# Fitting a minibinder to the flagellar protein FliL

How can a small protein grip a surface where greasy and charged side chains lie side by side? This site on FliL, a flagellar protein from Pseudoalteromonadaceae, mixes both across helix and strands. A binder has to cover nonpolar groups without cutting polar ones off from water and leaving them unpartnered.

The target sequence is: MNRICIALMAFLLVCVSTNSRAESTVGYFGFEPDIITNYIGQSNKKLGYVRVTVDLMLDDVSNIAVVEHHTPLLRDAIVQILSKEPEETIKSLTGREEIRQRCAEKLKTLLKEETGQEIIREVLFTKYLYH

The starting binder, 77 residues long, is: SLELLREVVEVGLNSSAKTPAGMFDVAIAEYKRRGGDPEVAKLLERYRKMAAGVSSNPKSDKEIFRKMMKSVIDLLQ

Backbone model:
Amino acid sequence: MNRICIALMAFLLVCVSTNSRAESTVGYFGFEPDIITNYIGQSNKKLGYVRVTVDLMLDDVSNIAVVEHHTPLLRDAIVQILSKEPEETIKSLTGREEIRQRCAEKLKTLLKEETGQEIIREVLFTKYLYH
Amino acid sequence: SLELLREVVEVGLNSSAKTPAGMFDVAIAEYKRRGGDPEVAKLLERYRKMAAGVSSNPKSDKEIFRKMMKSVIDLLQ
């Protein structure tokens, strides 16, 4: 009798422990309009432009509204990072990836400070043009 | 070349992989097999790491992979 009850309780515990946590669904947020900033051409001293389409990959689609609320903060951070970059960094493969990594680090930090949560999973550049 | 990248996007999308990371694994293997640029392969490996643990539904997973590959292609232009 007691061994059967213990086995049934152990079986029930195993069944409960196999239940998955609720699945999260990755969300996407795109900054609109594109982020445009200037740089100074090294050789000709002319003002150049860089235009970037920035998308955020969010841990959960439910966080889109939080990101929308903080858009001015996040956009300003991206502009500040881009506006300080020298021309050769903006135009090189390595430089563009370093810029993306710095943007990702900064946006994650800013939004964690504002919300107390890890919301941004990654930052993607889905268009990157310069003149 | 960018043409090779566009081709391996289709290879990843048409694969049996169930996650964006799996689609990256297929695309990267094909890119390397076809003699793709090692520096670009390193960039693809970084994006594969960003895709780790990402899963949703089959349609969204393909769109996540497509967006991430578009980001790689646009960085190289």
């Amino acid at each position: 009798m007691n061994r059967i009850c213990i086995a049934l309780m152990a079986f029930l515990l195993v069944c409960v422990s196999t239940n998955s946590r609720a699945e999260s669904t990755v969300g996407y947020f795109g900054f609109e309009p594109d982020i445009i900033t200037n740089y100074i051409g090294q050789s000709n001293k002319k003002l150049g432009y860089v235009r970037v389409t920035v998308d955020l990959m969010l841990d959960d689609v439910s966080n889109i509204a939080v990101v929308e609320h903080h858009t001015p903060l996040l956009r300003d951070a991206i502009v500040q990072i881009l506006s300080k970059e020298p021309e050769e960094t903006i135009k090189s493969l390595t430089g563009r990836e370093e810029i993306r990594q710095r943007c990702a680090e900064k946006l994650k930090t800013l939004l964690k400070e504002e919300t107390g949560q890890e919301i941004i999973r990654e930052v993607l550049f889905t268009k990157y043009l310069y003149h | 070349s960018l043409e090779l990248l566009r081709e391996v996007v289709e290879v990843g999308l048409n694969s049996s992989a169930k996650t964006p990371a799996g689609m990256f694994d297929v695309a990267i293997a094909e890119y390397k097999r076809r003699g793709g640029d090692p520096e670009v392969a390193k960039l693809l490996e970084r994006y594969r790491k960003m895709a780790a643990g990402v899963s949703s539904n089959p349609k969204s997973d393909k769109e996540i992979f497509r967006k991430m590959m578009k980001s790689v292609i646009d960085l190289l232009q």

All structures and binding effects described here are computed, not measured. Each round alters the parent, meaning the best design so far. The starting binder has no reliably predicted placement on FliL, so its contacts are unknown.

## Helix 3 and the loops

Would M50R, which replaces a methionine in the binder's helix 3, make predicted binding worse or better? Worse. The variant cannot be placed reliably either, though adding charge to a nonpolar position may be the cost.

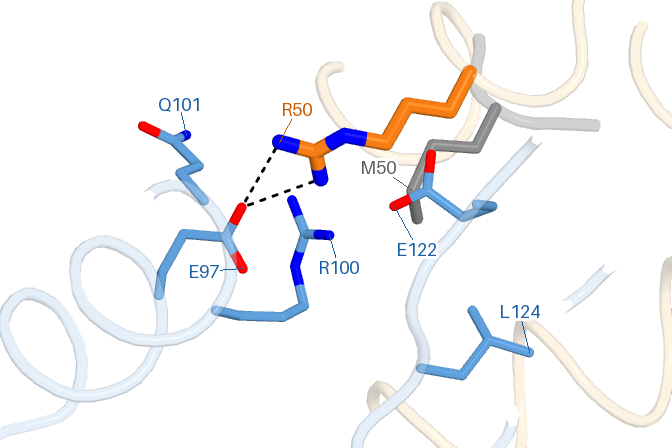
M50R is shown with the old side chain gray, the new one orange, and target residues including Glu97, Arg100 and Glu122 blue. Here and below, any dashes link polar atoms that lie close in one sampled model; only those that persist from model to model count as bonds in the text.

Would you expect E39D in helix 3, with V54I and S55M in the following loop, to destabilise the complex? No, modelled stability stays about the same, and the parent is kept. The first two substitutions are chemically mild, but there is no dependable structure to interpret.

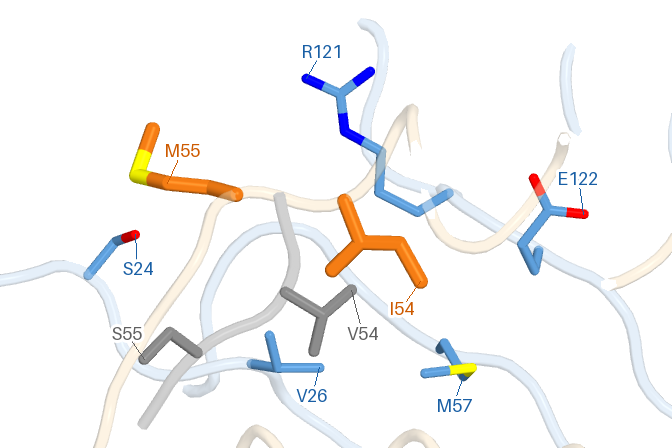
V54I and S55M appear with target Ser24, Val26, Met57 and Arg121.

Does the M50N variant, with a short amide in helix 3, lose affinity? Yes, predicted affinity falls. Its contacts are unknown, but asparagine may lack the nonpolar reach of methionine.

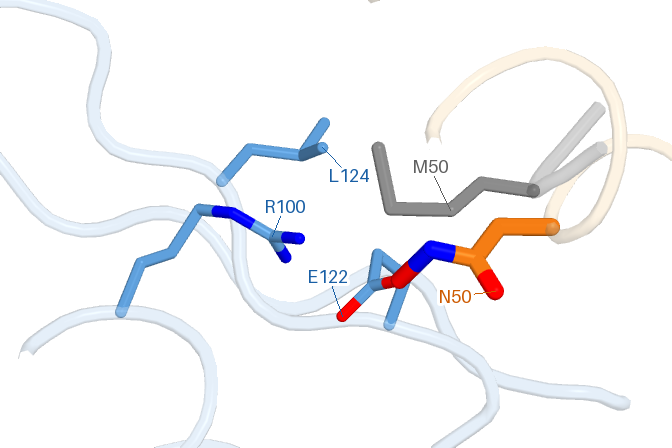
M50N appears with target Arg100, Glu122 and Leu124.

Would ordering Q77Y, at the binder's C-terminal tip, give me a better binder? No, the prediction is for an equivalent one. The aromatic ring brings no settled binding position and is not carried forward.

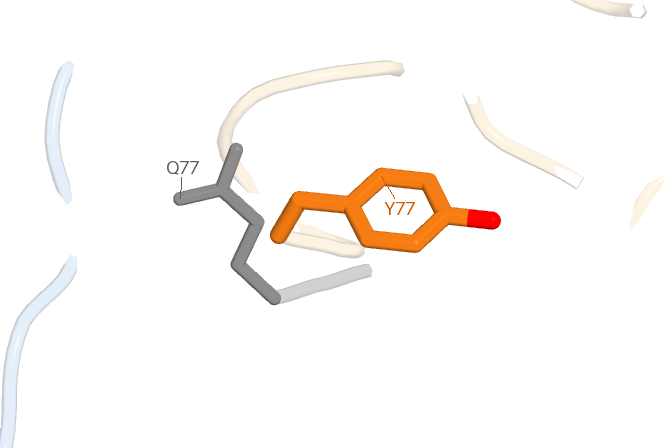
Q77Y is shown with no target residue near enough to draw.

Would M50Y, which puts a ring on helix 3, worsen or improve binding? Predicted binding worsens, again without a clear placement. Arginine, asparagine and tyrosine all trail methionine, suggesting that this position suits a flexible, nonpolar side chain.

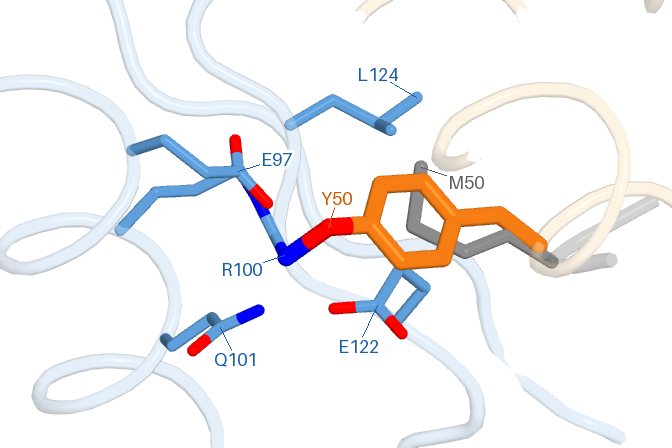
M50Y appears with target Glu97, Arg100, Glu122 and Leu124.

Should G53Y, in the loop after helix 3, destabilise the complex? Yes, the complex is predicted to be less stable. No trustworthy contacts explain this, but glycine may permit a backbone turn that tyrosine resists.

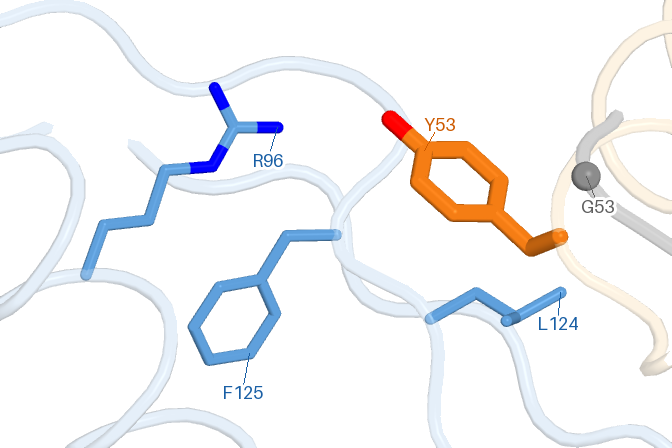
G53Y appears with target Arg96, Leu124 and Phe125, with the old binder laid onto the new pose.

Does S55P, in the same loop, cost affinity? No, predicted affinity rises, and this variant becomes the parent. The binder now takes a well-defined position, with its Pro55 against target Ser24 and Arg121. Proline restricts the backbone and may hold the loop in a shape suited to binding.

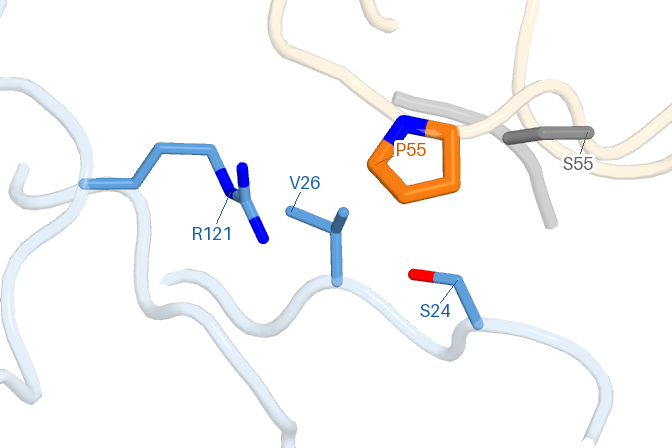
S55P appears with target Ser24, Val26 and Arg121.

## Helix 4 and the loop before it

Binder Pro55 rests on target Ser24 and Arg121. In helix 4, Ile64 grazes target Tyr28 and Met57, while Leu75 meets target Phe125 and makes a backbone hydrogen bond to target Arg96. Would ordering P55L, I64L and L75A together give me a better binder? No, a far worse one is predicted, with no settled placement. A looser loop or lost leucine packing could be responsible, but this round cannot separate them.

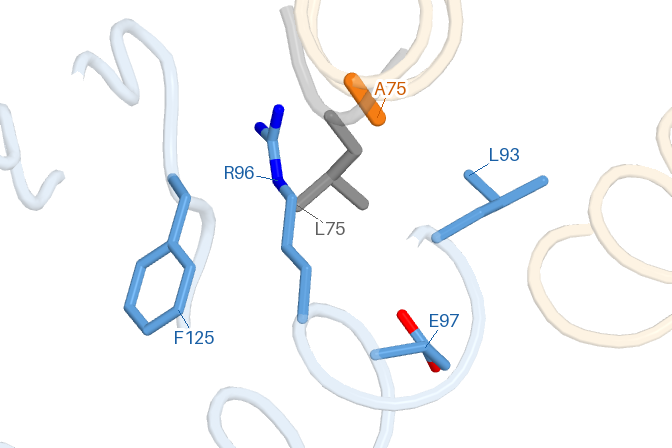
L75A appears with target Leu93, Arg96, Glu97 and Phe125.

Ser71 in helix 4 lies against target Leu124 and hydrogen-bonds to the backbone of target Phe125. Would S71N make binding worse or better? Far worse, by prediction, and the placement becomes uncertain. Asparagine can also form hydrogen bonds, but is probably too large to sit so close to the strand.

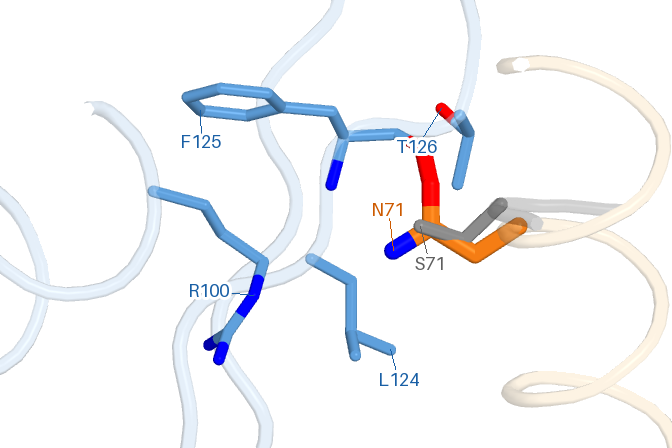
S71N appears with target Arg100, Leu124, Phe125 and Thr126.

Would you expect P55Y, replacing the loop proline that touches target Ser24 and Arg121, to destabilise the complex? Yes, computed stability drops, and the binder has no clear position. Tyrosine offers more surface for packing, so proline's advantage probably lies in backbone shape.

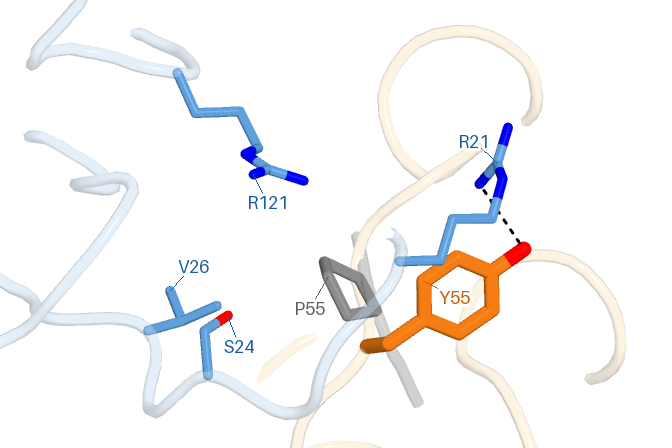
P55Y appears with target Arg21, Ser24, Val26 and Arg121.

Leu76, at the end of helix 4, leans on target Leu93. Does the L76A variant lose affinity? No, it makes a large predicted gain and becomes the parent. Ala76 only brushes target Leu93 and Arg96. Elsewhere, binder Lys67 gains contact with target Leu124, and binder Tyr47 loses a hydrogen bond to target Glu97. The smaller side chain may relieve crowding and let the helix settle differently.

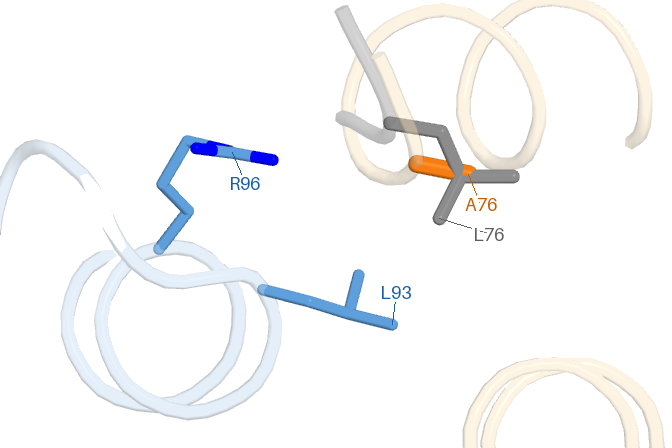
L76A appears with target Leu93 and Arg96.

## The face formed by helices 3 and 4

Binder Leu43 in helix 3 touches target Glu97, Pro55 meets target Arg121, and Ser71 bonds to the backbone of target Phe125. Would ordering L43K, P55D and S71Y improve on the parent? No, the expected result is a far worse binder that cannot be placed reliably. New charges, a freer loop and added bulk could each contribute.

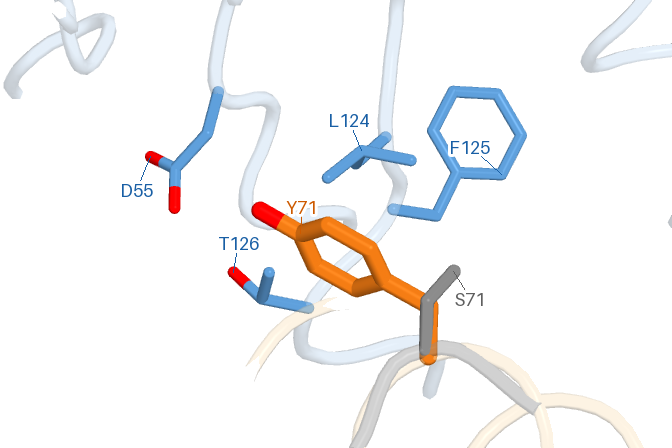
S71Y appears with target Asp55, Leu124, Phe125 and Thr126, with the variant laid onto the parent's pose.

Tyr47 in helix 3 hydrogen-bonds to target Arg100. Would Y47Q weaken or strengthen binding? It greatly weakens modelled binding and leaves the contacts unresolved. Glutamine is polar too, but probably lacks the reach and rigidity with which the ring presents its hydroxyl.

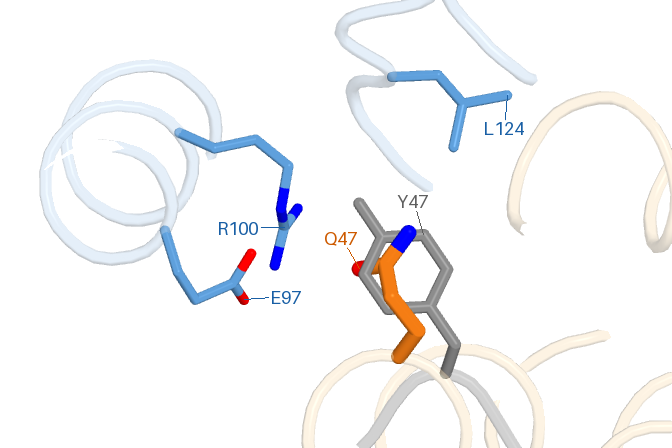
Y47Q appears with target Glu97, Arg100 and Leu124.

The binder's loop residue Val54 touches target Met57. In helix 4, Lys67 lies along target Tyr28 and Leu124 and forms a salt bridge with target Asp55, while Ser71 bonds to the backbone of target Phe125. Should V54F, K67I and S71D together destabilise the complex? Yes, severe destabilisation is predicted, with no dependable placement. Losing the salt bridge or pressing a charge against the strand could hurt, as could the bulkier loop, but none is tested alone.

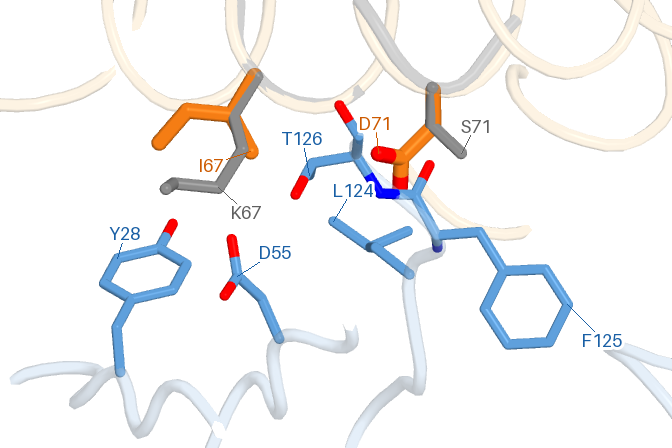
K67I and S71D appear with target Tyr28, Asp55, Leu124 and Phe125, with the variant laid onto the parent's pose.

Does S71Y by itself, replacing the serine bonded to target Phe125, lose affinity? Yes, predicted affinity falls steeply, and no clear binding position remains. As with asparagine, the likely problem is too little room. This substitution could account for the earlier result with L43K and P55D, though that does not show those two to be harmless.

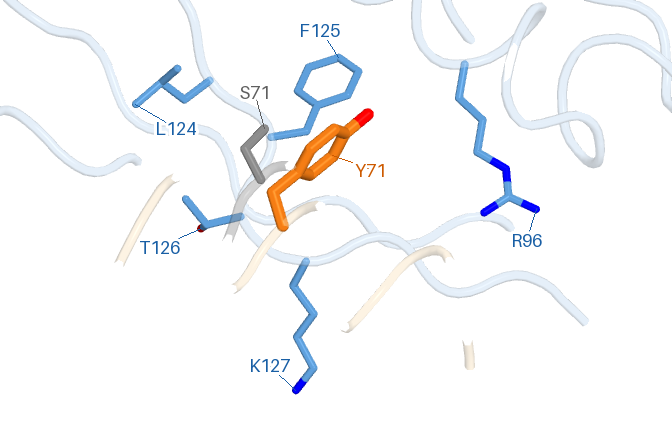
S71Y appears with target Arg96, Leu124, Phe125 and Thr126.

Would ordering Y47K, which replaces the tyrosine bonded to target Arg100, give me a better binder? No, a far worse one is predicted, and its placement is uncertain. Lysine may repel the arginine, but neutral glutamine also fares badly, so loss of the ring and its hydroxyl is the simpler explanation.

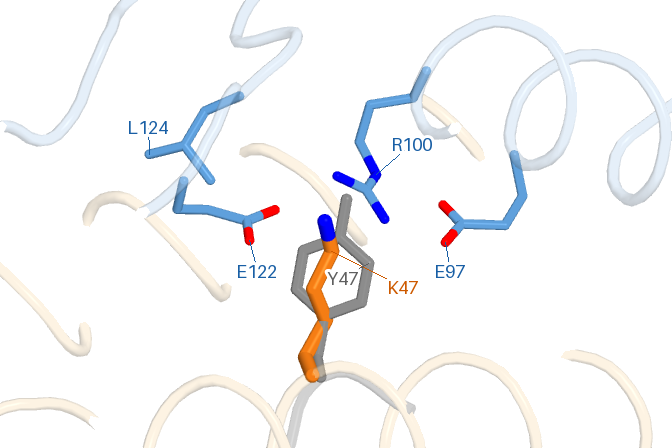
Y47K appears with target Glu97, Arg100, Glu122 and Leu124.

Binder Val54 rests on target Met57. In helix 4, Lys70 hydrogen-bonds to the backbone of target Thr126, and Asp74 lies against target Thr126 and Lys127. Would V54P, K70L and D74A make binding worse or better? Far better, by prediction, and all three are kept. Pro54 has no steady target contact, Leu70 sits against Thr126, and Ala74 keeps the aspartate's neighbours.

Binder Ile64 also gains contact with target Met57, and Leu75 with target Glu97. Meanwhile, binder Gly53 and Pro55 release target Arg121, and Lys67 leaves target Leu124. A stiffer loop and a helix face that sheds water more easily may both help, but no single substitution can be credited.

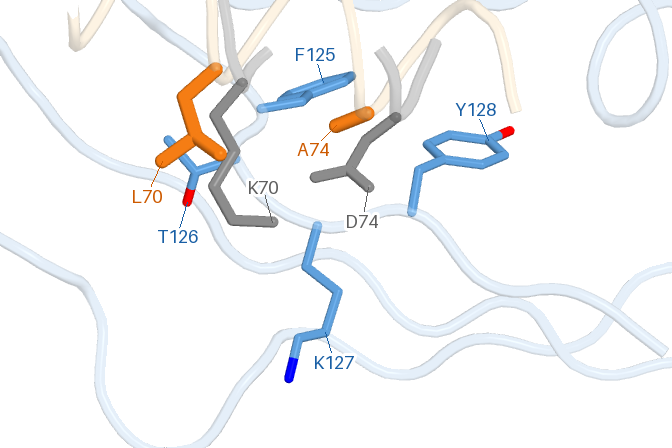
D74A and K70L appear with target Phe125, Thr126, Lys127 and Tyr128.

## The whole interface

The best design in the series carries V54P, S55P, K70L, D74A and L76A. It has a confidently modelled interface and is predicted to bind far better than the start.

Its sequence is: SLELLREVVEVGLNSSAKTPAGMFDVAIAEYKRRGGDPEVAKLLERYRKMAAGPPSNPKSDKEIFRKMMLSVIALAQ

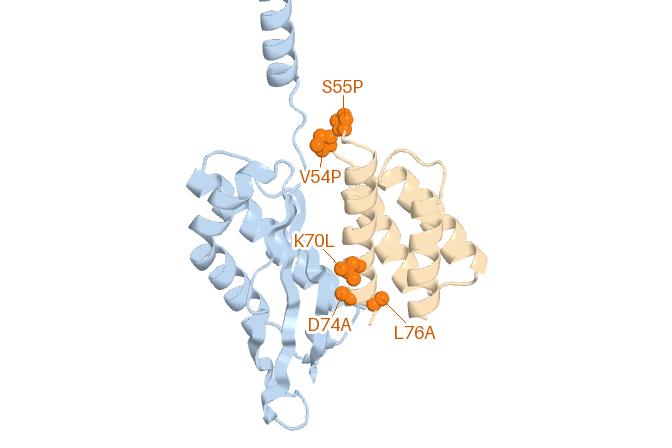
The whole complex shows the target in pale blue and the binder in pale orange, with side chains that differ from the start as orange spheres.

What does FliL want from a binder? On helix 3, the predictions favor tyrosine at 47 to hydrogen-bond with target Arg100, and flexible, nonpolar methionine at 50 against target Arg100 and Glu122. Binder Glu39, Leu43 and Arg46 line the target helix, with Arg46 forming a salt bridge to target Glu97.

On helix 4, they favor a small hydroxyl side chain at 71 to reach the backbone of target Phe125. Around it, nonpolar Ile64, Met68, Leu70, Ala74 and Leu75 cover the target strands, and Lys67 pairs with target Asp55, although none of these is tested singly. Alanine is preferred to leucine at 76, and proline is favored at 55, probably for the shape it gives the loop.

The predictions argue against enlarging binder Ser71, trading Tyr47 for a flexible polar side chain, replacing Met50 with a polar or aromatic one, or putting tyrosine at loop positions 53 or 55.